The target was translation initiation factor IF-3, a bacterial protein that helps start protein synthesis.

Target sequence: MKNKNQKTNHRINDSITSIDIRLVGDNVKNGIYSLRYSLNLAKNLGLDLVEINPNMSPPVCKLLDYNKFLYEQKKKQKKLKQNQVKEIRFGPQIYEHDYEFKKNNARKFLQEGSKVRLIVFFKGRSIIYKNQGEVLLFRLARDLEDCSKTERMPYLEGKRMFLVLTPKII

The starting design was an 82-residue minibinder: SQRRLRRQNRRLLRSARRLLREIERLRSAGSPRGRRLIDRVRKLIDRLESASPSPTADQIRIFAFFLSQYAEDYRERARAEQ

The site comprised a target helix bearing E134, V135, F138, A141 and R142, loop residues E145 and K149 through P154, and L163 on a strand. The binder faced it with its second and third helices. Below, residues numbered above 100 belong to the target and the rest to the binder.

None of these binders was made or tested, so every structure and binding effect is a prediction. Each variant was compared with the baseline, the best design up to that point.

## Variant 1: I62V and Q69R

The binder's I62 packed against the target's E134 and F138, and Q69 hydrogen-bonded to E145. The variant was predicted to bind less tightly than the baseline. It had no reliable pose, and either mutation could have been responsible.

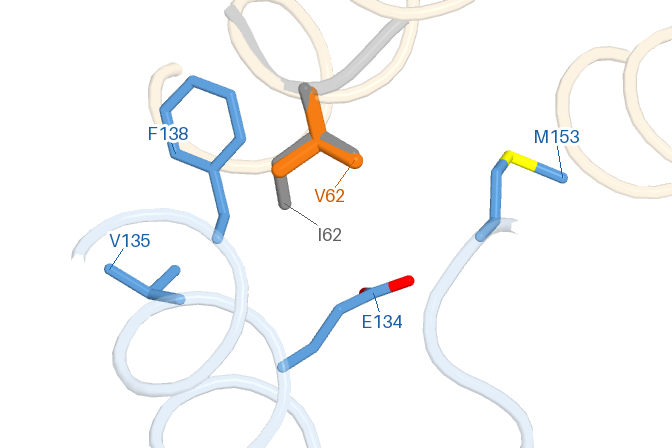
I62V near E134, V135, F138 and M153, with the old side chain gray, the new one orange and target residues blue. The close-ups each come from a single predicted structure, whose polar contacts are dashed; the text counts only contacts that most of the models share.

## Variant 2: F65L

F65, on the third helix, lay against the target's F138, A141, R142 and E145. F65L greatly weakened predicted binding, and the binder had no dependable placement. Leucine is hydrophobic too, but probably could not cover this patch as a broad, flat ring did.

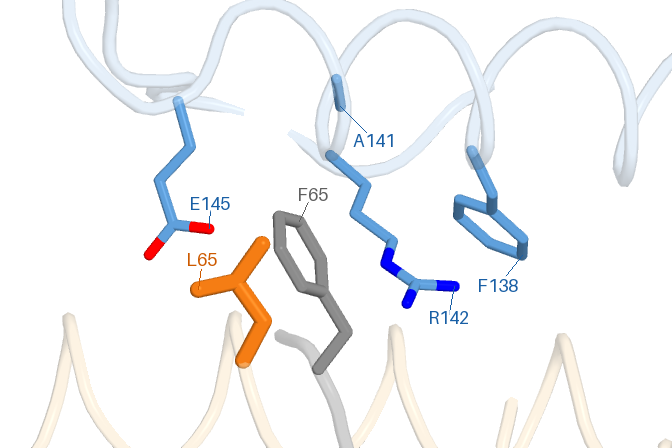
F65L beside the target's F138, A141, R142 and E145.

## Variant 3: F66Y

Next door, F66 packed against T150, R152, M153 and P154 in the target loop. With F66Y, computed binding came out much weaker. The pose was uncertain, so contacts offered no explanation, though the added hydroxyl may have been hard to accommodate in this design.

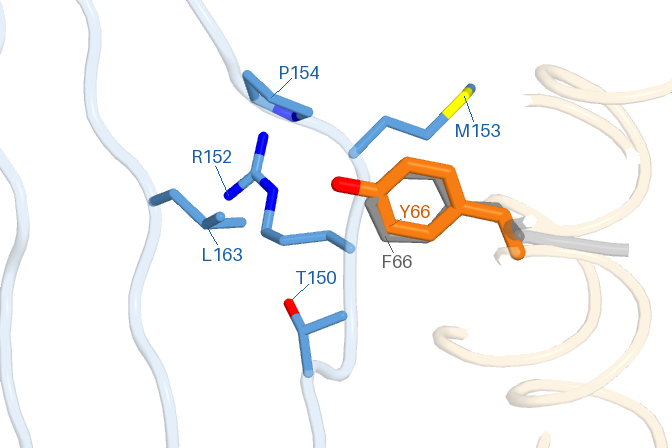
F66Y amid T150, R152, M153, P154 and L163.

## Variant 4: F65D and Y70N

F65 covered the patch around F138, while Y70 touched the target's E151 and hydrogen-bonded to its backbone. Built from the baseline, this variant was by far the weaker predicted binder, with no trustworthy pose. Trading two rings for small polar groups likely cost packing, and aspartate may also have repelled E145.

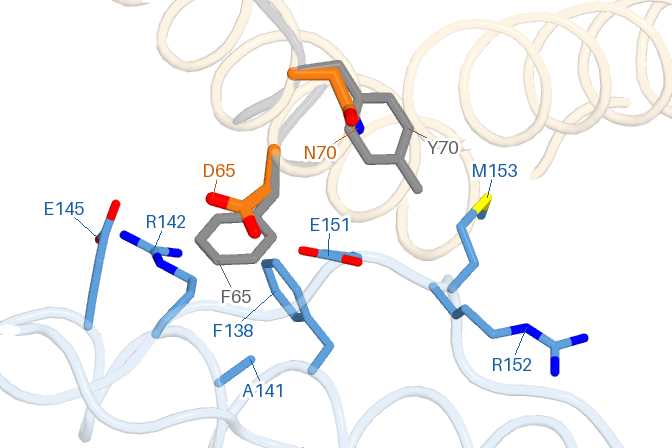
F65D and Y70N laid onto the earlier pose, near F138, E145, E151 and M153.

## Variant 5: R40H

R40, on the second helix, packed against the target's E151, forming a salt bridge with it and a hydrogen bond to its backbone. Taken alone, R40H was expected to tighten binding, and it became the baseline. H40 gave up both polar links and rested against E151 and R152. A mostly neutral side chain may have suited the neighborhood of positive R152 better.

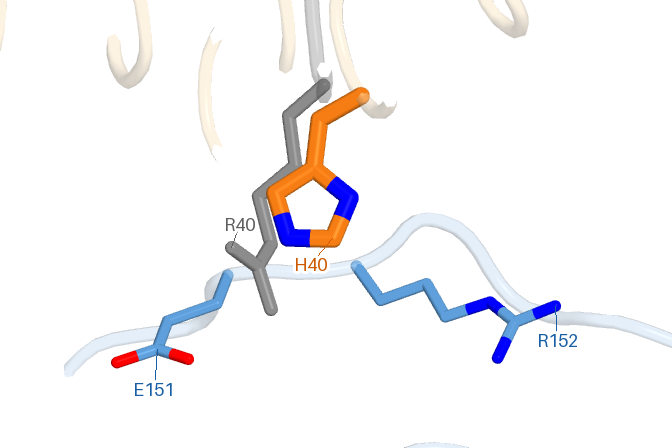
R40H next to the target's E151 and R152.

## Variant 6: D58E and I62V

D58 touched the target's V135, and I62 met E134 and F138. Together, the mutations sharply weakened modelled binding and left the pose unresolved. Both variants containing V62 lost ground, hinting that isoleucine's extra carbon mattered, but I62V was never tried alone.

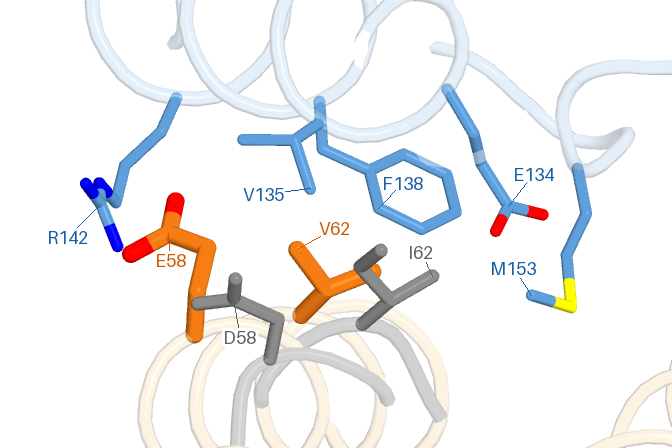
I62V and D58E near E134, V135, F138, R142 and M153.

## Variant 7: F66L

F66 still nestled against the target loop from T150 to P154. With F66L, predicted binding came out far below the baseline. No convincing pose emerged, perhaps because leucine left empty some space that the ring had filled.

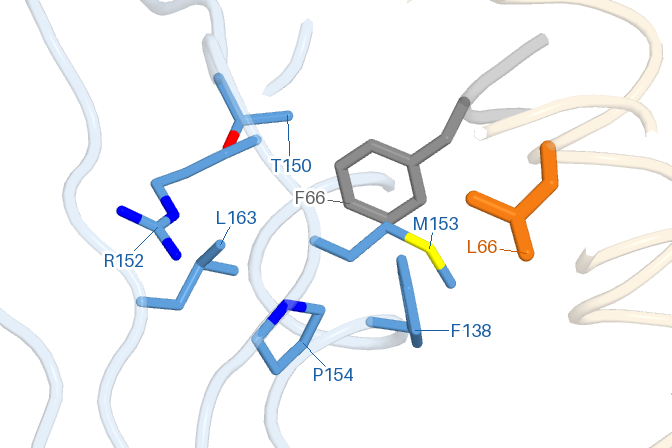
F66L with F138, T150, R152, M153, P154 and L163.

## Variant 8: R47F

R47, on the second helix, formed a salt bridge with the target's E134 and leaned on M153. This variant was a much weaker binder in the model and lacked a credible pose. Phenylalanine cannot pair with a carboxylate as arginine does, which plausibly explained the drop.

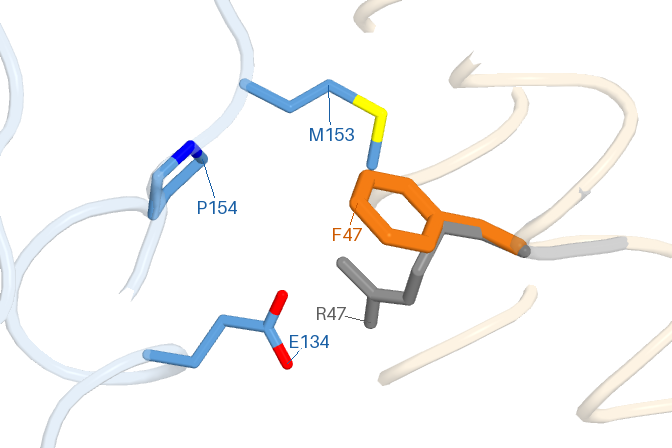
R47F laid onto the earlier pose, beside E134, M153 and P154.

## Variant 9: R61F

The binder's R61 lay against the target's F138. On its own, R61F was predicted to bind far less tightly. F61 still touched F138, so the contacts did not explain the loss. Arginine's charge or flexibility may have mattered.

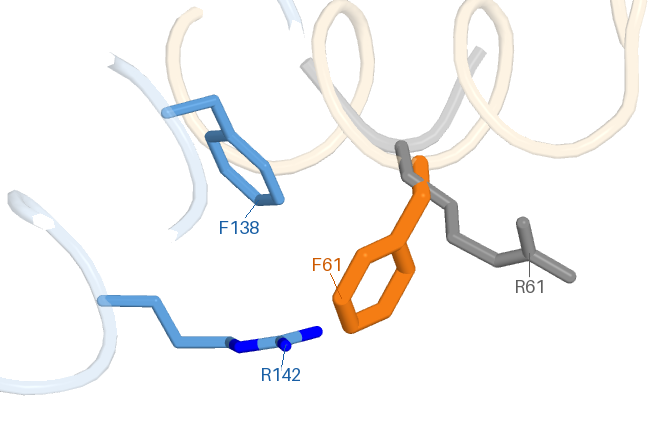
R61F alongside the target's F138 and R142.

## Variant 10: F66Y

This mutation returned, now with H40 present, at the ring touching T150, R152, M153 and P154. F66Y weakened predicted binding, though less severely than before. Y66 kept those neighbors except R152. Meanwhile, H40 gained a hydrogen bond to the E151 backbone and Y70 lost its own, suggesting that the hydroxyl shifted the fit along the loop.

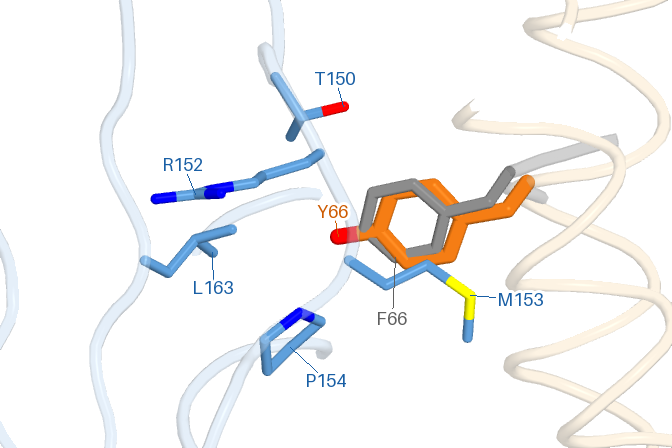
F66Y among T150, R152, M153, P154 and L163.

## Variant 11: H40L and F65K

H40 rested on the target's E151 and R152, and F65 on the patch around F138. With both mutations, computed binding came out much weaker, and the pose was unreliable. Their effects could not be separated, although lysine seemed a poor substitute for a ring beside F138 and positive R142.

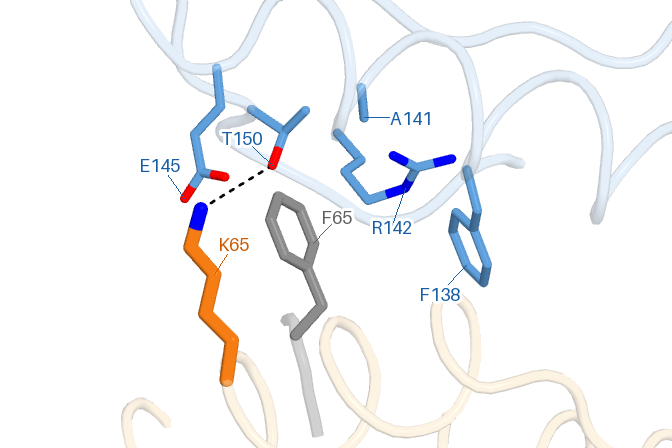
F65K near F138, A141, R142, E145 and T150.

## Variant 12: Y70F

Y70 packed against the target's E151 and hydrogen-bonded to its backbone. This variant was by far the stronger predicted binder and became the baseline. F70 packed against E151, R152 and M153. Elsewhere, I62 reached V135, and R61 drew near the like-charged R142. Removing the hydroxyl apparently freed the ring to settle along the loop, which outweighed the lost hydrogen bond.

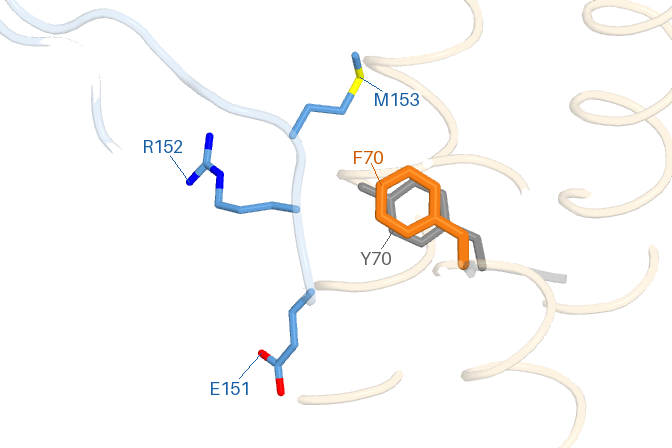
Y70F against the target's E151, R152 and M153.

## Variant 13: H40Q and R77M

H40 now touched only R152, and R77, on the third helix, had no lasting target contact. The variant was expected to bind more tightly, and both mutations were carried forward.

Q40 retained R152 and hydrogen-bonded to the M153 backbone, while M77 made no persistent contact. The binder's E76 gained a salt bridge with K149, and F63 left M153. Like-charge approaches between K43 and R152 and between R61 and R142 disappeared, although R36 now packed against positive R152. The new polar links may have helped, but neither mutation could be credited alone.

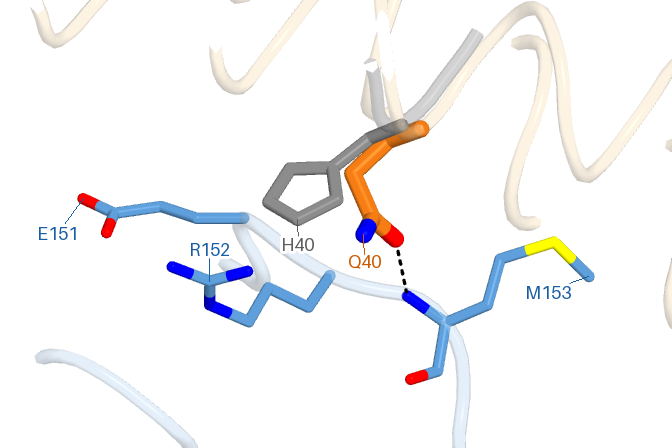
H40Q beside the target's E151, R152 and M153.

## Variant 14: F66Y

In this baseline, F66 contacted the target's T150, M153, P154 and L163. F66Y left predicted binding about unchanged and was not kept. Y66 lost L163 but held the others. The hydroxyl's cost evidently depended on the surrounding design, and it never brought a gain.

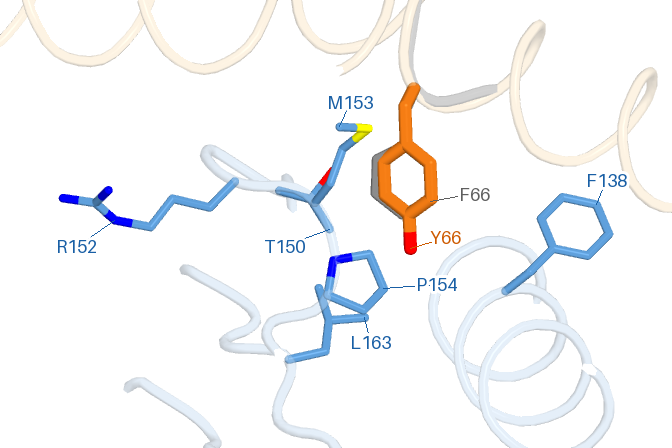
F66Y surrounded by F138, T150, R152, M153, P154 and L163.

## Variant 15: F66L and F70Y

F66 sat against the target loop and L163, while F70 lay on R152 and M153. With these mutations, modelled binding came out far weaker, without a reliable pose. That agreed with the earlier F66L result, though F70Y could also have contributed.

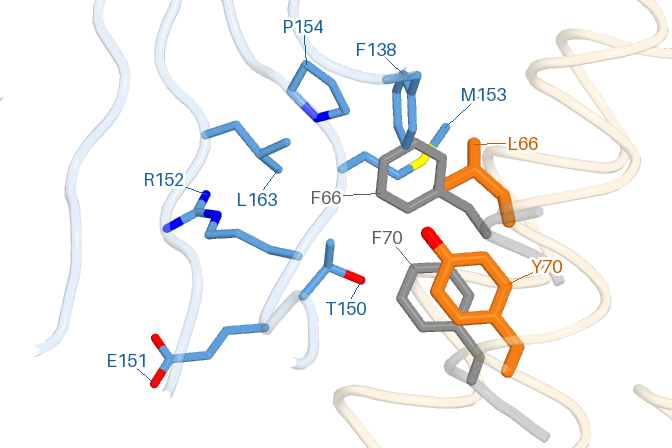
F66L and F70Y near F138, T150 through P154, and L163.

## Variant 16: F70Y

Here only F70, the ring on the target's R152 and M153, changed. This variant was much the weaker binder in the prediction. Y70 hydrogen-bonded to the M153 backbone but lost the ring's packing. F63 regained M153, while R36 left R152 and Q69 lost a hydrogen bond to T150. Again, satisfying the hydroxyl seemed to compromise the wider fit.

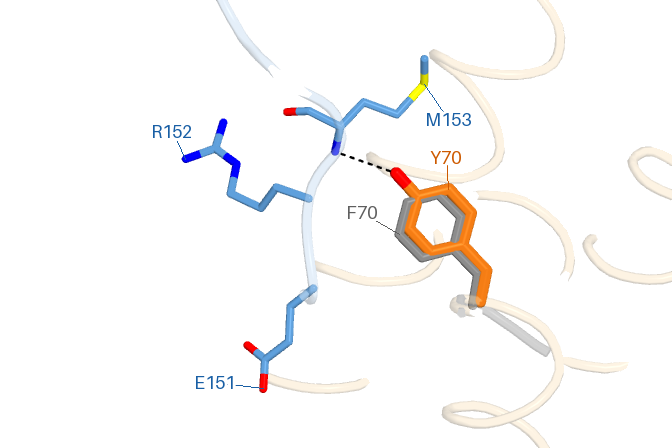
F70Y next to the target's E151, R152 and M153.

## Variant 17: E76T

E76, late in the third helix, formed a salt bridge with the target's K149. Taken alone, E76T was predicted to bind about as tightly as the baseline, which stayed in place. T76 made no lasting contact, so this probably exposed charge pair had seemingly contributed little.

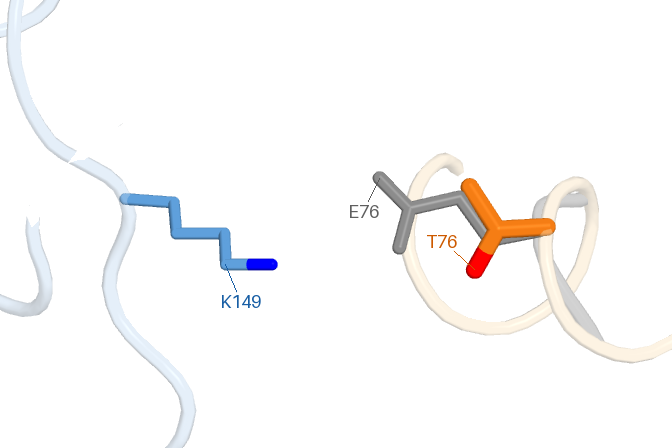
E76T near the target's K149.

## The best design

Variant 13 was the best overall, carrying R40Q, Y70F and R77M relative to the start. Its predicted binding was far stronger, and its interface was modelled with confidence.

Final sequence: SQRRLRRQNRRLLRSARRLLREIERLRSAGSPRGRRLIDQVRKLIDRLESASPSPTADQIRIFAFFLSQFAEDYREMARAEQ

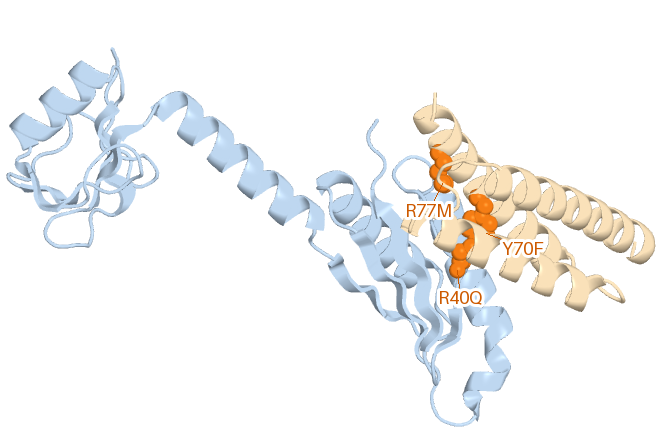
The final complex, with the target pale blue, the binder pale orange and side chains that differ from the start as orange spheres.

## What the target wanted

The predictions favored three phenylalanines on the binder's third helix: F65 against the target's F138 and A141, F66 against M153, P154 and L163, and F70 along R152 and M153. They argued against leucine at 65 or 66 and tyrosine at 70, while tyrosine at 66 was tolerated at best.

Around this core, they favored keeping R47 opposite E134 and R61 on F138, as phenylalanine was costly at both. Position 40 did better with histidine than arginine, and better again with glutamine accompanied by M77. D58 and I62 against the target helix, and Q69 bonding to E145 and T150, appeared worth keeping, though none was changed alone. The salt bridge at 76 looked dispensable. Overall, the predictions favored close aromatic packing and warned against sacrificing it for a hydrogen bond.